The target is an acetyltransferase domain protein from Bacillales.

Target sequence: MDIDLLVNRPEHIEDVAKMVYKEFVIPTSSKKTYEEVVDFFKETYADIFPITFIANVDGQCVGTVSVFENDWKERPQYKPWLASLYVEPSYRSQKIGFYLIKDLLKHMKKIGYTKVFLKTKNASAYYEKRDWERIETVLDEQGENVDIFKYTLLK

Starting minibinder sequence: MSEEEEEKLIEEMLADVLLDFSQELSKEDFEKLKKAAKIGLEDLKEKYDFKDDKNYIYEFSLEYDENGNPVLKYKRKKIKR

Predicted complex (target, then binder):
Amino acid sequence: MDIDLLVNRPEHIEDVAKMVYKEFVIPTSSKKTYEEVVDFFKETYADIFPITFIANVDGQCVGTVSVFENDWKERPQYKPWLASLYVEPSYRSQKIGFYLIKDLLKHMKKIGYTKVFLKTKNASAYYEKRDWERIETVLDEQGENVDIFKYTLLK
Amino acid sequence: MSEEEEEKLIEEMLADVLLDFSQELSKEDFEKLKKAAKIGLEDLKEKYDFKDDKNYIYEFSLEYDENGNPVLKYKRKKIKR
């Protein structure tokens, strides 16, 4: 299993786009098409947003995570954001999500960032034990709590 | 391995499982999964000697019982050294 930037592995752009489309576009009111999601990921970079990481096992892309400049318009001071974390169901429990996050944080520090944000409904206990600081809790449109976390990279 | 070290290893396995499933489930179903996972991991703890854990990986899968409740299933596979 290895973690790399999508910009270094463009043969996996459609694999990432399928994951993101299925998990983060289809279940929402978004009108984005699959082709628009593919086109979005063709513009991936190492040091300009969006920055996308992939996990590979035996030549197969089995997981992804991205960094976006903005992901919550009510708090423009919270940037950049870890978002779109996904691991294929048959590869879950192999620490792939952990390694994706670890390499993301290492890379963001290397390119000069001091902090990264995320939001989560279900994974707050995970992040609390791994040096992420809960800074807010807000309600989504369904009335469910969403926790906002910050990771400080200068430690 | 001491009991404290074994419990920490179990908690880390649980945390990794729950992170990877955290996006798929509603809050209600996720809370049910957390309860089911604690029971399954305690069963796993009684079934296996974790001194050999370095040579094994544990694969987890989410299933639903006849009542629609999530059940965390597991199996152990030996890793290549």

All structures and binding outcomes here are computed predictions, not experimental measurements.

The first mutant has glutamate in place of binder Gln23 and serine in place of Glu24, and it ranks higher. The starting design has no reliable placement on the target. Now binder Glu23, in the first helix, rests against target Phe24 and hydrogen bonds to Thr120, while binder Ser24 hydrogen bonds to target Glu23 and Arg92. Removing an acid near target Glu23 may relieve repulsion, though neither substitution is tested alone. This becomes the parent, the design on which further substitutions are made.

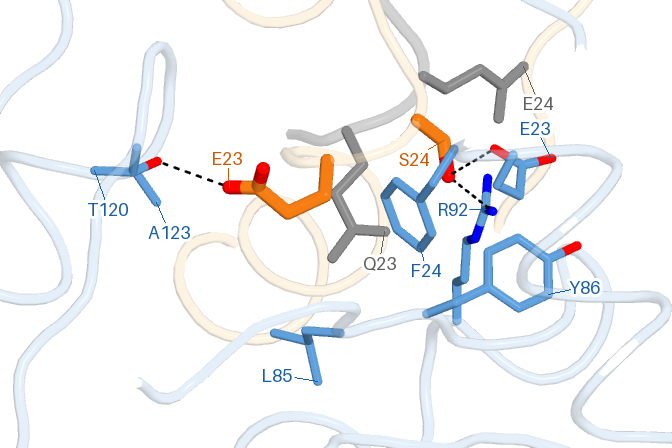
Binder Glu23 and Ser24 near target Glu23, Phe24, Arg92 and Thr120, with old side chains gray, new ones orange and target residues blue. Dashes in these pictures mark polar contacts in a single prediction; the text counts only contacts that most of the models share.

Tryptophan in place of the parent's Phe21, leucine in place of Lys27 and lysine in place of Phe30 are together disfavored by the calculation. Trp21 still lies against target Arg92, Lys30 adds a hydrogen bond to target Asn122, and Leu27 makes no lasting contact. The binder shifts, and its Asp16 gives up target Lys95 and Tyr126 for a salt bridge with Lys129, possibly a poor trade.

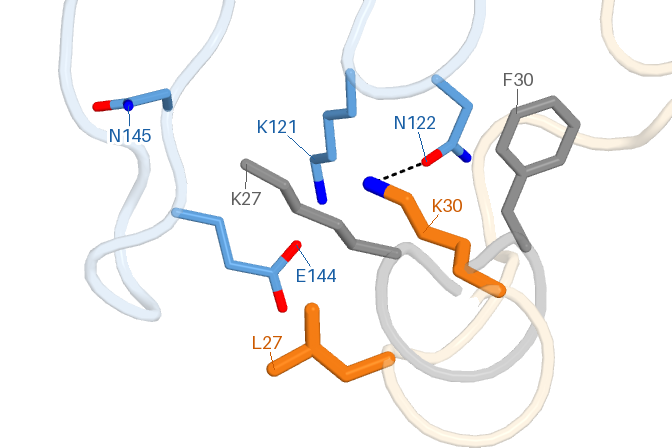
Binder Leu27 and Lys30 replacing lysine and phenylalanine, with target Lys121, Asn122 and Glu144.

With leucine in place of binder Ala15 and histidine in place of Phe30, the mutant ranks far lower. In the parent, Ala15 sits against target Tyr126, and Phe30, in the second helix, against target Asn122. The mutant cannot be placed with confidence. Leucine may be too bulky for a space that suits a methyl group, but the histidine could also be responsible.

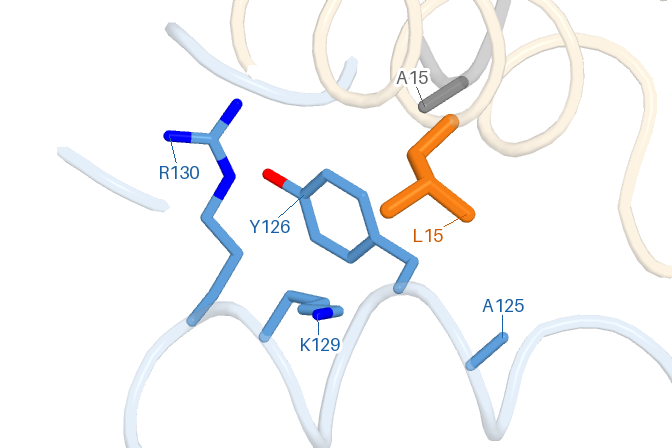
Leucine in place of binder Ala15, with target Ala125, Tyr126 and Lys129.

Lysine in place of binder Leu19, glutamate in place of Ser26 and arginine in place of Phe30 are predicted to be severely damaging. No dependable complex remains. The parent's Leu19 nestles against target Leu85, Gly97 and Tyr126, a largely nonpolar patch where a charge is probably costly. Its loop residue Ser26 only grazes target Asn122, although losing the Phe30 ring there may contribute.

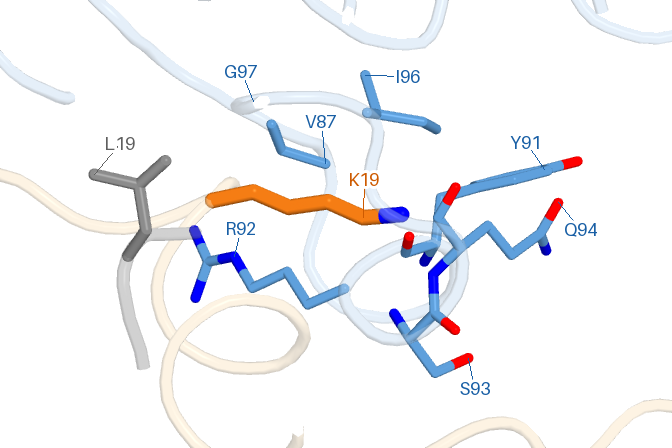
Lysine in place of binder Leu19, overlaid on the parent's pose, with target Val87, Arg92 and Gly97.

A mutant with isoleucine in place of binder Asp20, histidine in place of Phe21 and methionine in place of Phe30 is far inferior by the score. Its position on the target is uncertain. The parent's Asp20 touches target Val87 and Arg92 and hydrogen bonds to the backbone of Gly97. An isoleucine side chain cannot make that bond, a plausible cause alongside the removal of both phenyl rings.

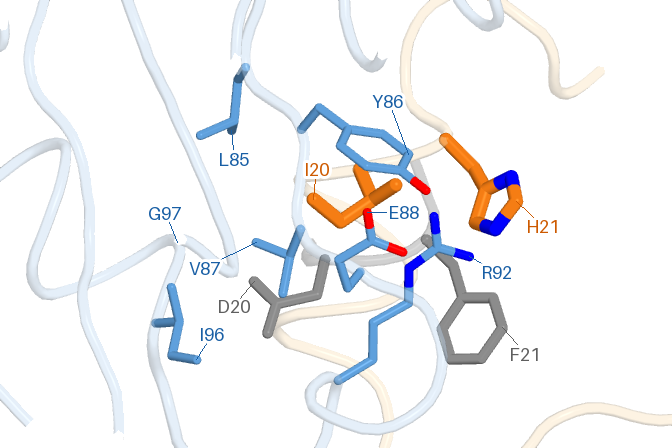
Binder Ile20 and His21 replacing aspartate and phenylalanine, overlaid on the parent's pose, with target Val87, Arg92 and Gly97.

The calculation strongly disfavors arginine in place of binder Lys27 combined with isoleucine in place of Phe60. In the parent, Lys27 only brushes target Lys121, Asn122 and Glu144, and Phe60, on the first strand, just reaches target Ser93. Such faint contacts do not explain why the mutant loses its defined placement.

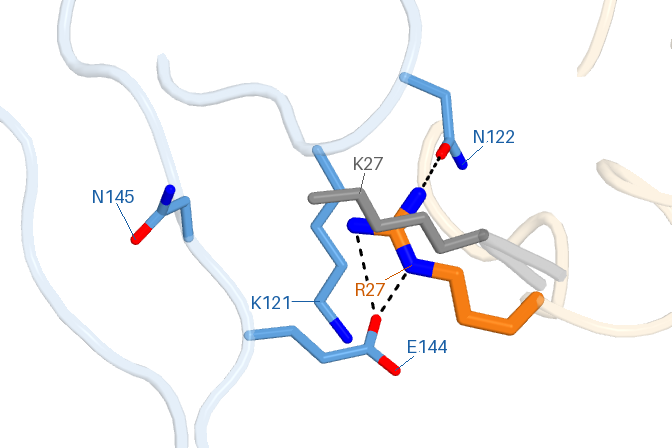
Arginine in place of binder Lys27, with target Lys121, Asn122 and Glu144.

Arginine in place of binder Glu6 and tyrosine in place of Phe21 are predicted to improve binding. Tyr21 keeps a ring against target Arg92 and adds a hydrogen bond to Ser93, while position 6 stays out of contact. Binder Glu12, Asp16 and Asp20 gain contacts with target Arg130, Phe98 and the Lys95 backbone, respectively, although binder Glu23 leaves target Phe24. The new hydroxyl offers a likely explanation, but its effect is not separated from that of Arg6. Both pass into the new parent.

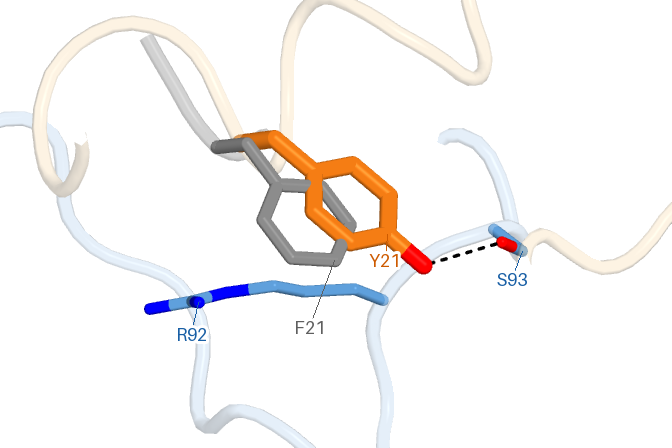
Tyrosine in place of binder Phe21, with target Arg92 and Ser93.

The next mutant, with isoleucine in place of binder Val17 and glutamate in place of Lys54, ranks lower. Ile17 meets target Ser93 as valine does, and loop position 54 has no stable contact either way. Binder Glu12 loses target Arg130, and binder Asp16 loses target Phe98 and Tyr126, despite added packing elsewhere. The extra carbon may nudge the helix.

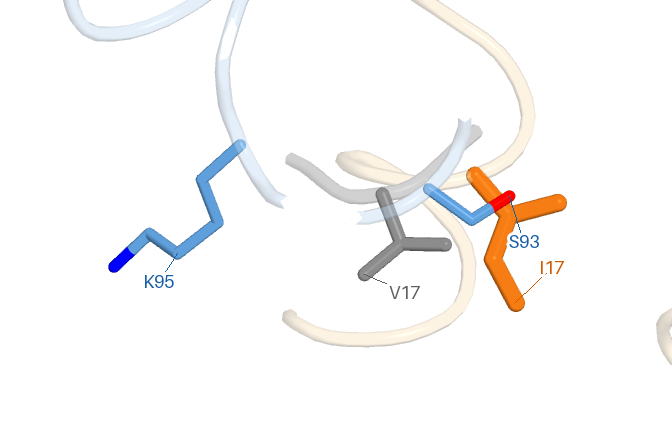
Isoleucine in place of binder Val17, with target Ser93 and Lys95.

Glutamate in place of binder Asp20 and methionine in place of Lys27 are predicted to impair binding. Asp20 hydrogen bonds to the target backbone at Ser93, Lys95, Ile96 and Gly97, whereas the longer Glu20 misses Lys95. Met27 gains packing against target Lys121 and Glu144, but binder Asp16 loses its packing against target Lys95 and Phe98. Aspartate's shorter reach may fit this backbone pocket better.

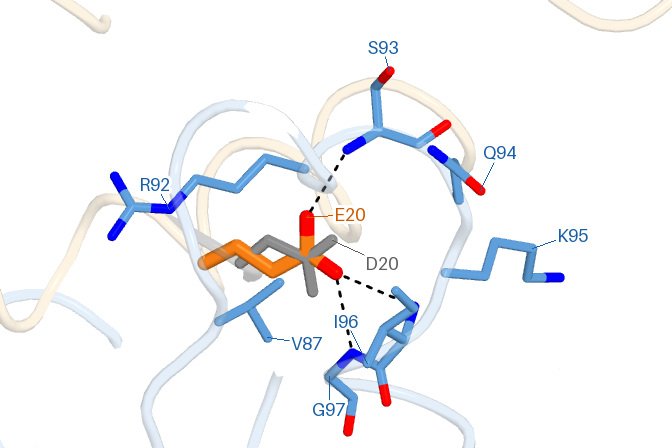
Glutamate in place of binder Asp20, with target Val87 and Arg92 through Gly97.

Isoleucine in place of both Leu9 and Val71, with glutamate in place of Lys54, gives a binder that is inferior by the score. None of these positions steadily contacts the target before or after. Binder Glu12 again loses target Arg130, and binder Asp16 target Phe98 and Tyr126, as packing grows elsewhere. The link to the substitutions is unclear.

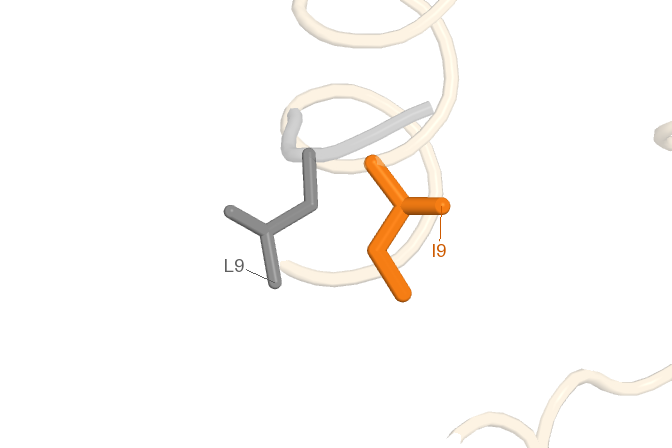
Isoleucine in place of binder Leu9, with the parent overlaid on the new pose and no target residue close enough to draw.

Asparagine in place of both binder Leu19 and Ser22 is heavily disfavored by the calculation. No trustworthy pose emerges. The parent's Ser22 bonds to target Asn122 through its backbone, which asparagine could in principle also do. Putting a polar amide at position 19, against target Leu85 and Tyr126, seems the likelier problem, though added bulk at 22 may matter too.

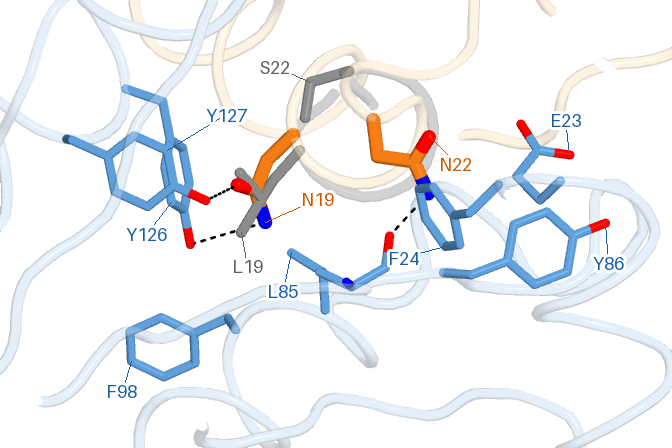
Asparagine in place of binder Leu19 and Ser22, with target Leu85, Tyr126 and Tyr127.

With lysine in place of Glu12 and serine in place of Asp16, the binder ranks much lower. It no longer settles reliably on the target. The parent's Asp16 forms salt bridges with target Lys95 and Arg130 and hydrogen bonds to Tyr126, while the backbone of binder Glu12 bonds to target Arg130. Removing both acids and adding a positive charge probably suits this basic patch poorly.

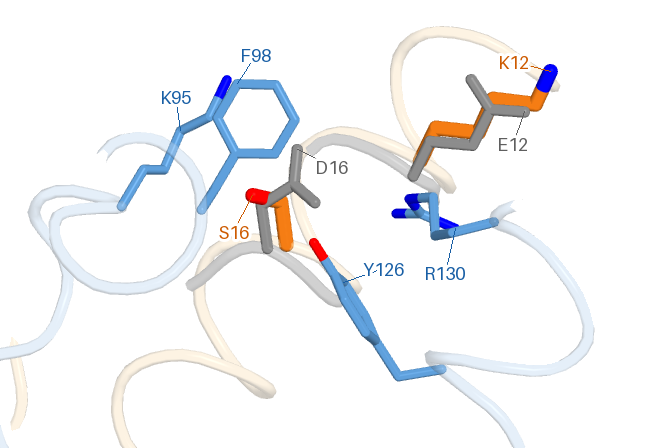
Binder Lys12 and Ser16 replacing glutamate and aspartate, overlaid on the parent's pose, with target Lys95, Phe98, Tyr126 and Arg130.

Valine in place of binder Phe30, asparagine in place of Phe60 and lysine in place of Ser61 are predicted to impair binding greatly. Confidence in the pose disappears. Valine may be too short to replace the ring against target Asn122. The parent's strand positions 60 and 61 only skim target Ser93, so a disturbance of the binder's own fold is also possible.

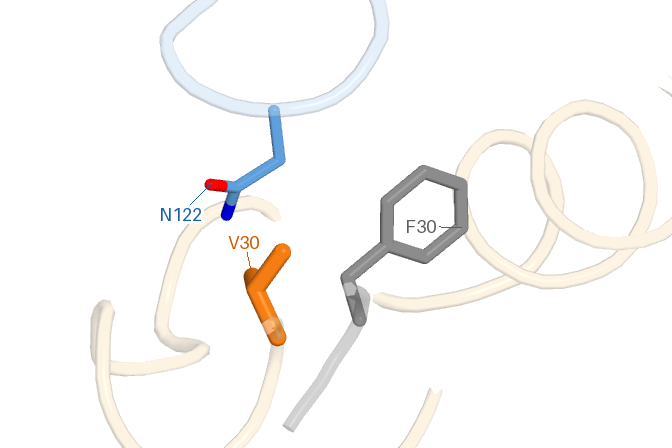
Valine in place of binder Phe30, with target Asn122.

A mutant carrying glutamate in place of both binder Lys54 and Ile57, and isoleucine in place of Leu62, is superior by the score. Positions 54 and 57 remain out of steady contact, and position 62 exchanges a backbone hydrogen bond to target Ser93 for a glancing touch. The contacts do not explain the gain, though isoleucine's preference for strands or the added negative charge might. This mutant becomes the parent.

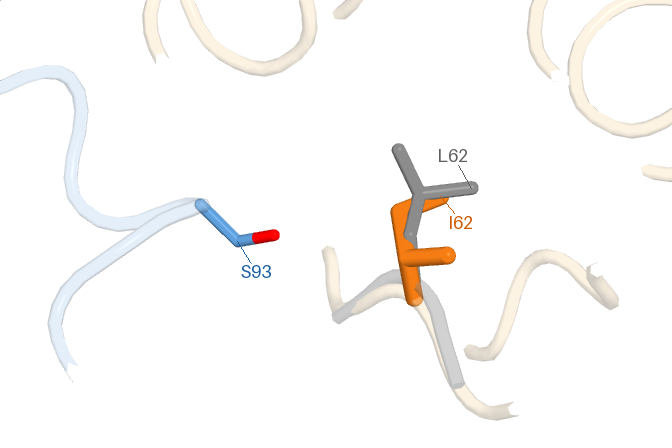
Isoleucine in place of binder Leu62, with target Ser93.

Phenylalanine in place of binder Tyr21 and leucine in place of Ser22 are predicted to be very damaging. The complex becomes ill defined. Phenylalanine lacks the hydroxyl for bonding to target Ser93, yet an earlier parent holds its pose with Phe21. Suspicion therefore falls on Leu22, whose bulk may prevent the close backbone approach to target Asn122.

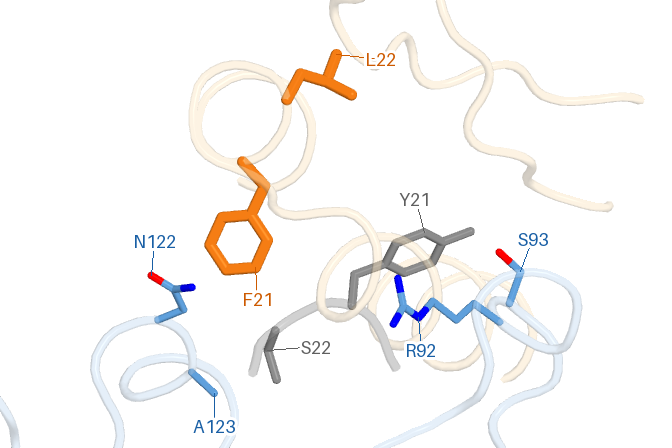
Binder Phe21 and Leu22 replacing tyrosine and serine, overlaid on the parent's pose, with target Arg92, Ser93 and Asn122.

Methionine in place of binder Glu23, with glutamine in place of Phe60, ranks far lower. Met23 lies against target Phe24, Ser84 and Leu85 but lacks glutamate's hydrogen bond to Thr120, and binder Gln60 gains a backbone bond to target Ser93. These additions apparently fail to offset the polar losses, which include binder Glu12 with target Arg130 and binder Asp16 with target Lys95.

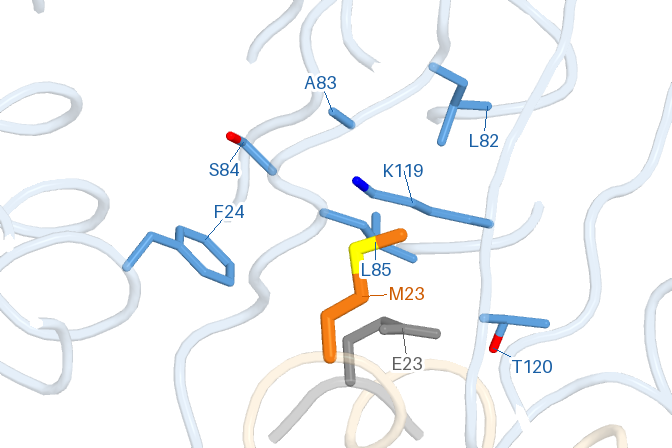
Methionine in place of binder Glu23, with target Phe24, Ser84, Leu85 and Thr120.

Tyrosine in place of binder Leu25 and serine in place of Phe60 are strongly disfavored by the calculation. Loop residue 25 keeps its backbone bond to target Asn122, and Ser60 scarcely reaches target Arg92 and Ser93. Binder Glu12 moves from target Arg130 to Lys129, and binder Asp16 loses its salt bridge with target Lys95, suggesting an indirect effect on how the first helix sits.

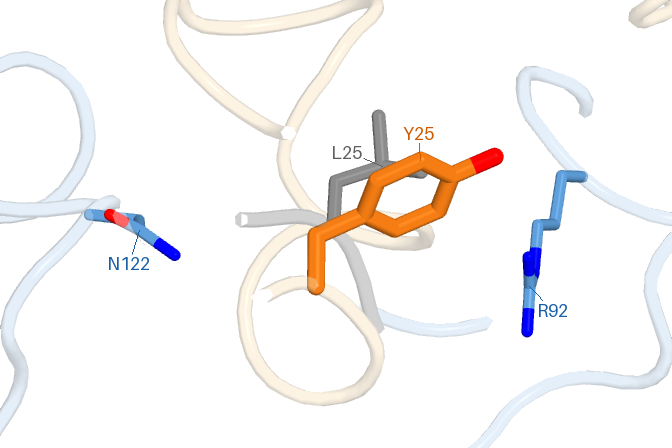
Tyrosine in place of binder Leu25, with target Arg92 and Asn122.

The best design is the parent carrying Arg6, Tyr21, Glu23, Ser24, Glu54, Glu57 and Ile62. It ranks far higher than the start, and its interface is predicted with confidence.

Final sequence: MSEEEREKLIEEMLADVLLDYSESLSKEDFEKLKKAAKIGLEDLKEKYDFKDDENYEYEFSIEYDENGNPVLKYKRKKIKR

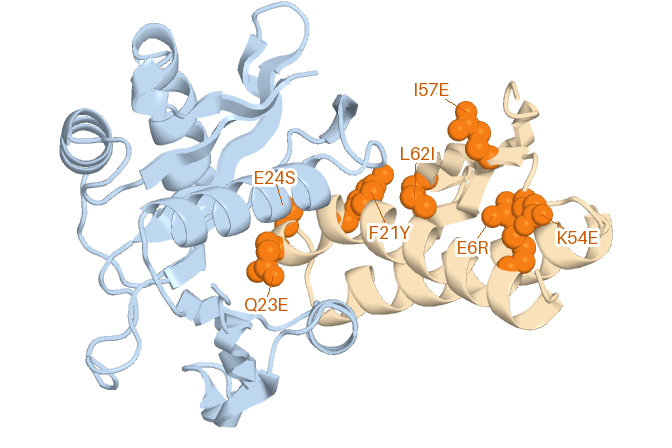
The final complex, with the target pale blue, the binder pale orange and side chains that differ from the start as orange spheres.

The predictions favor a binder whose first helix carries the interface. Aspartate at 16 pairs with target Lys95 and Arg130, and every lower-ranked mutant that keeps a pose loses some of this residue's contacts. Aspartate at 20 bonds to the target backbone from Ser93 to Gly97. Small Ala15 and hydrophobic Leu19 cover target Tyr126, while Val17 and Tyr21 meet target Ser93, the tyrosine also lying against target Arg92. Polar Glu23 and Ser24 bond to target Thr120 and Arg92, respectively. Target Asn122 is held by the binder's backbone at 22 and 25 and by its Phe30 ring.

The calculation disfavors mutants with more bulk at binder positions 15 or 22, a polar or charged residue at 19, loss of the acids at 12, 16, 20 or 23, or replacement of Phe30 or Phe60. Because every substitution comes with others, each of these preferences remains an inference.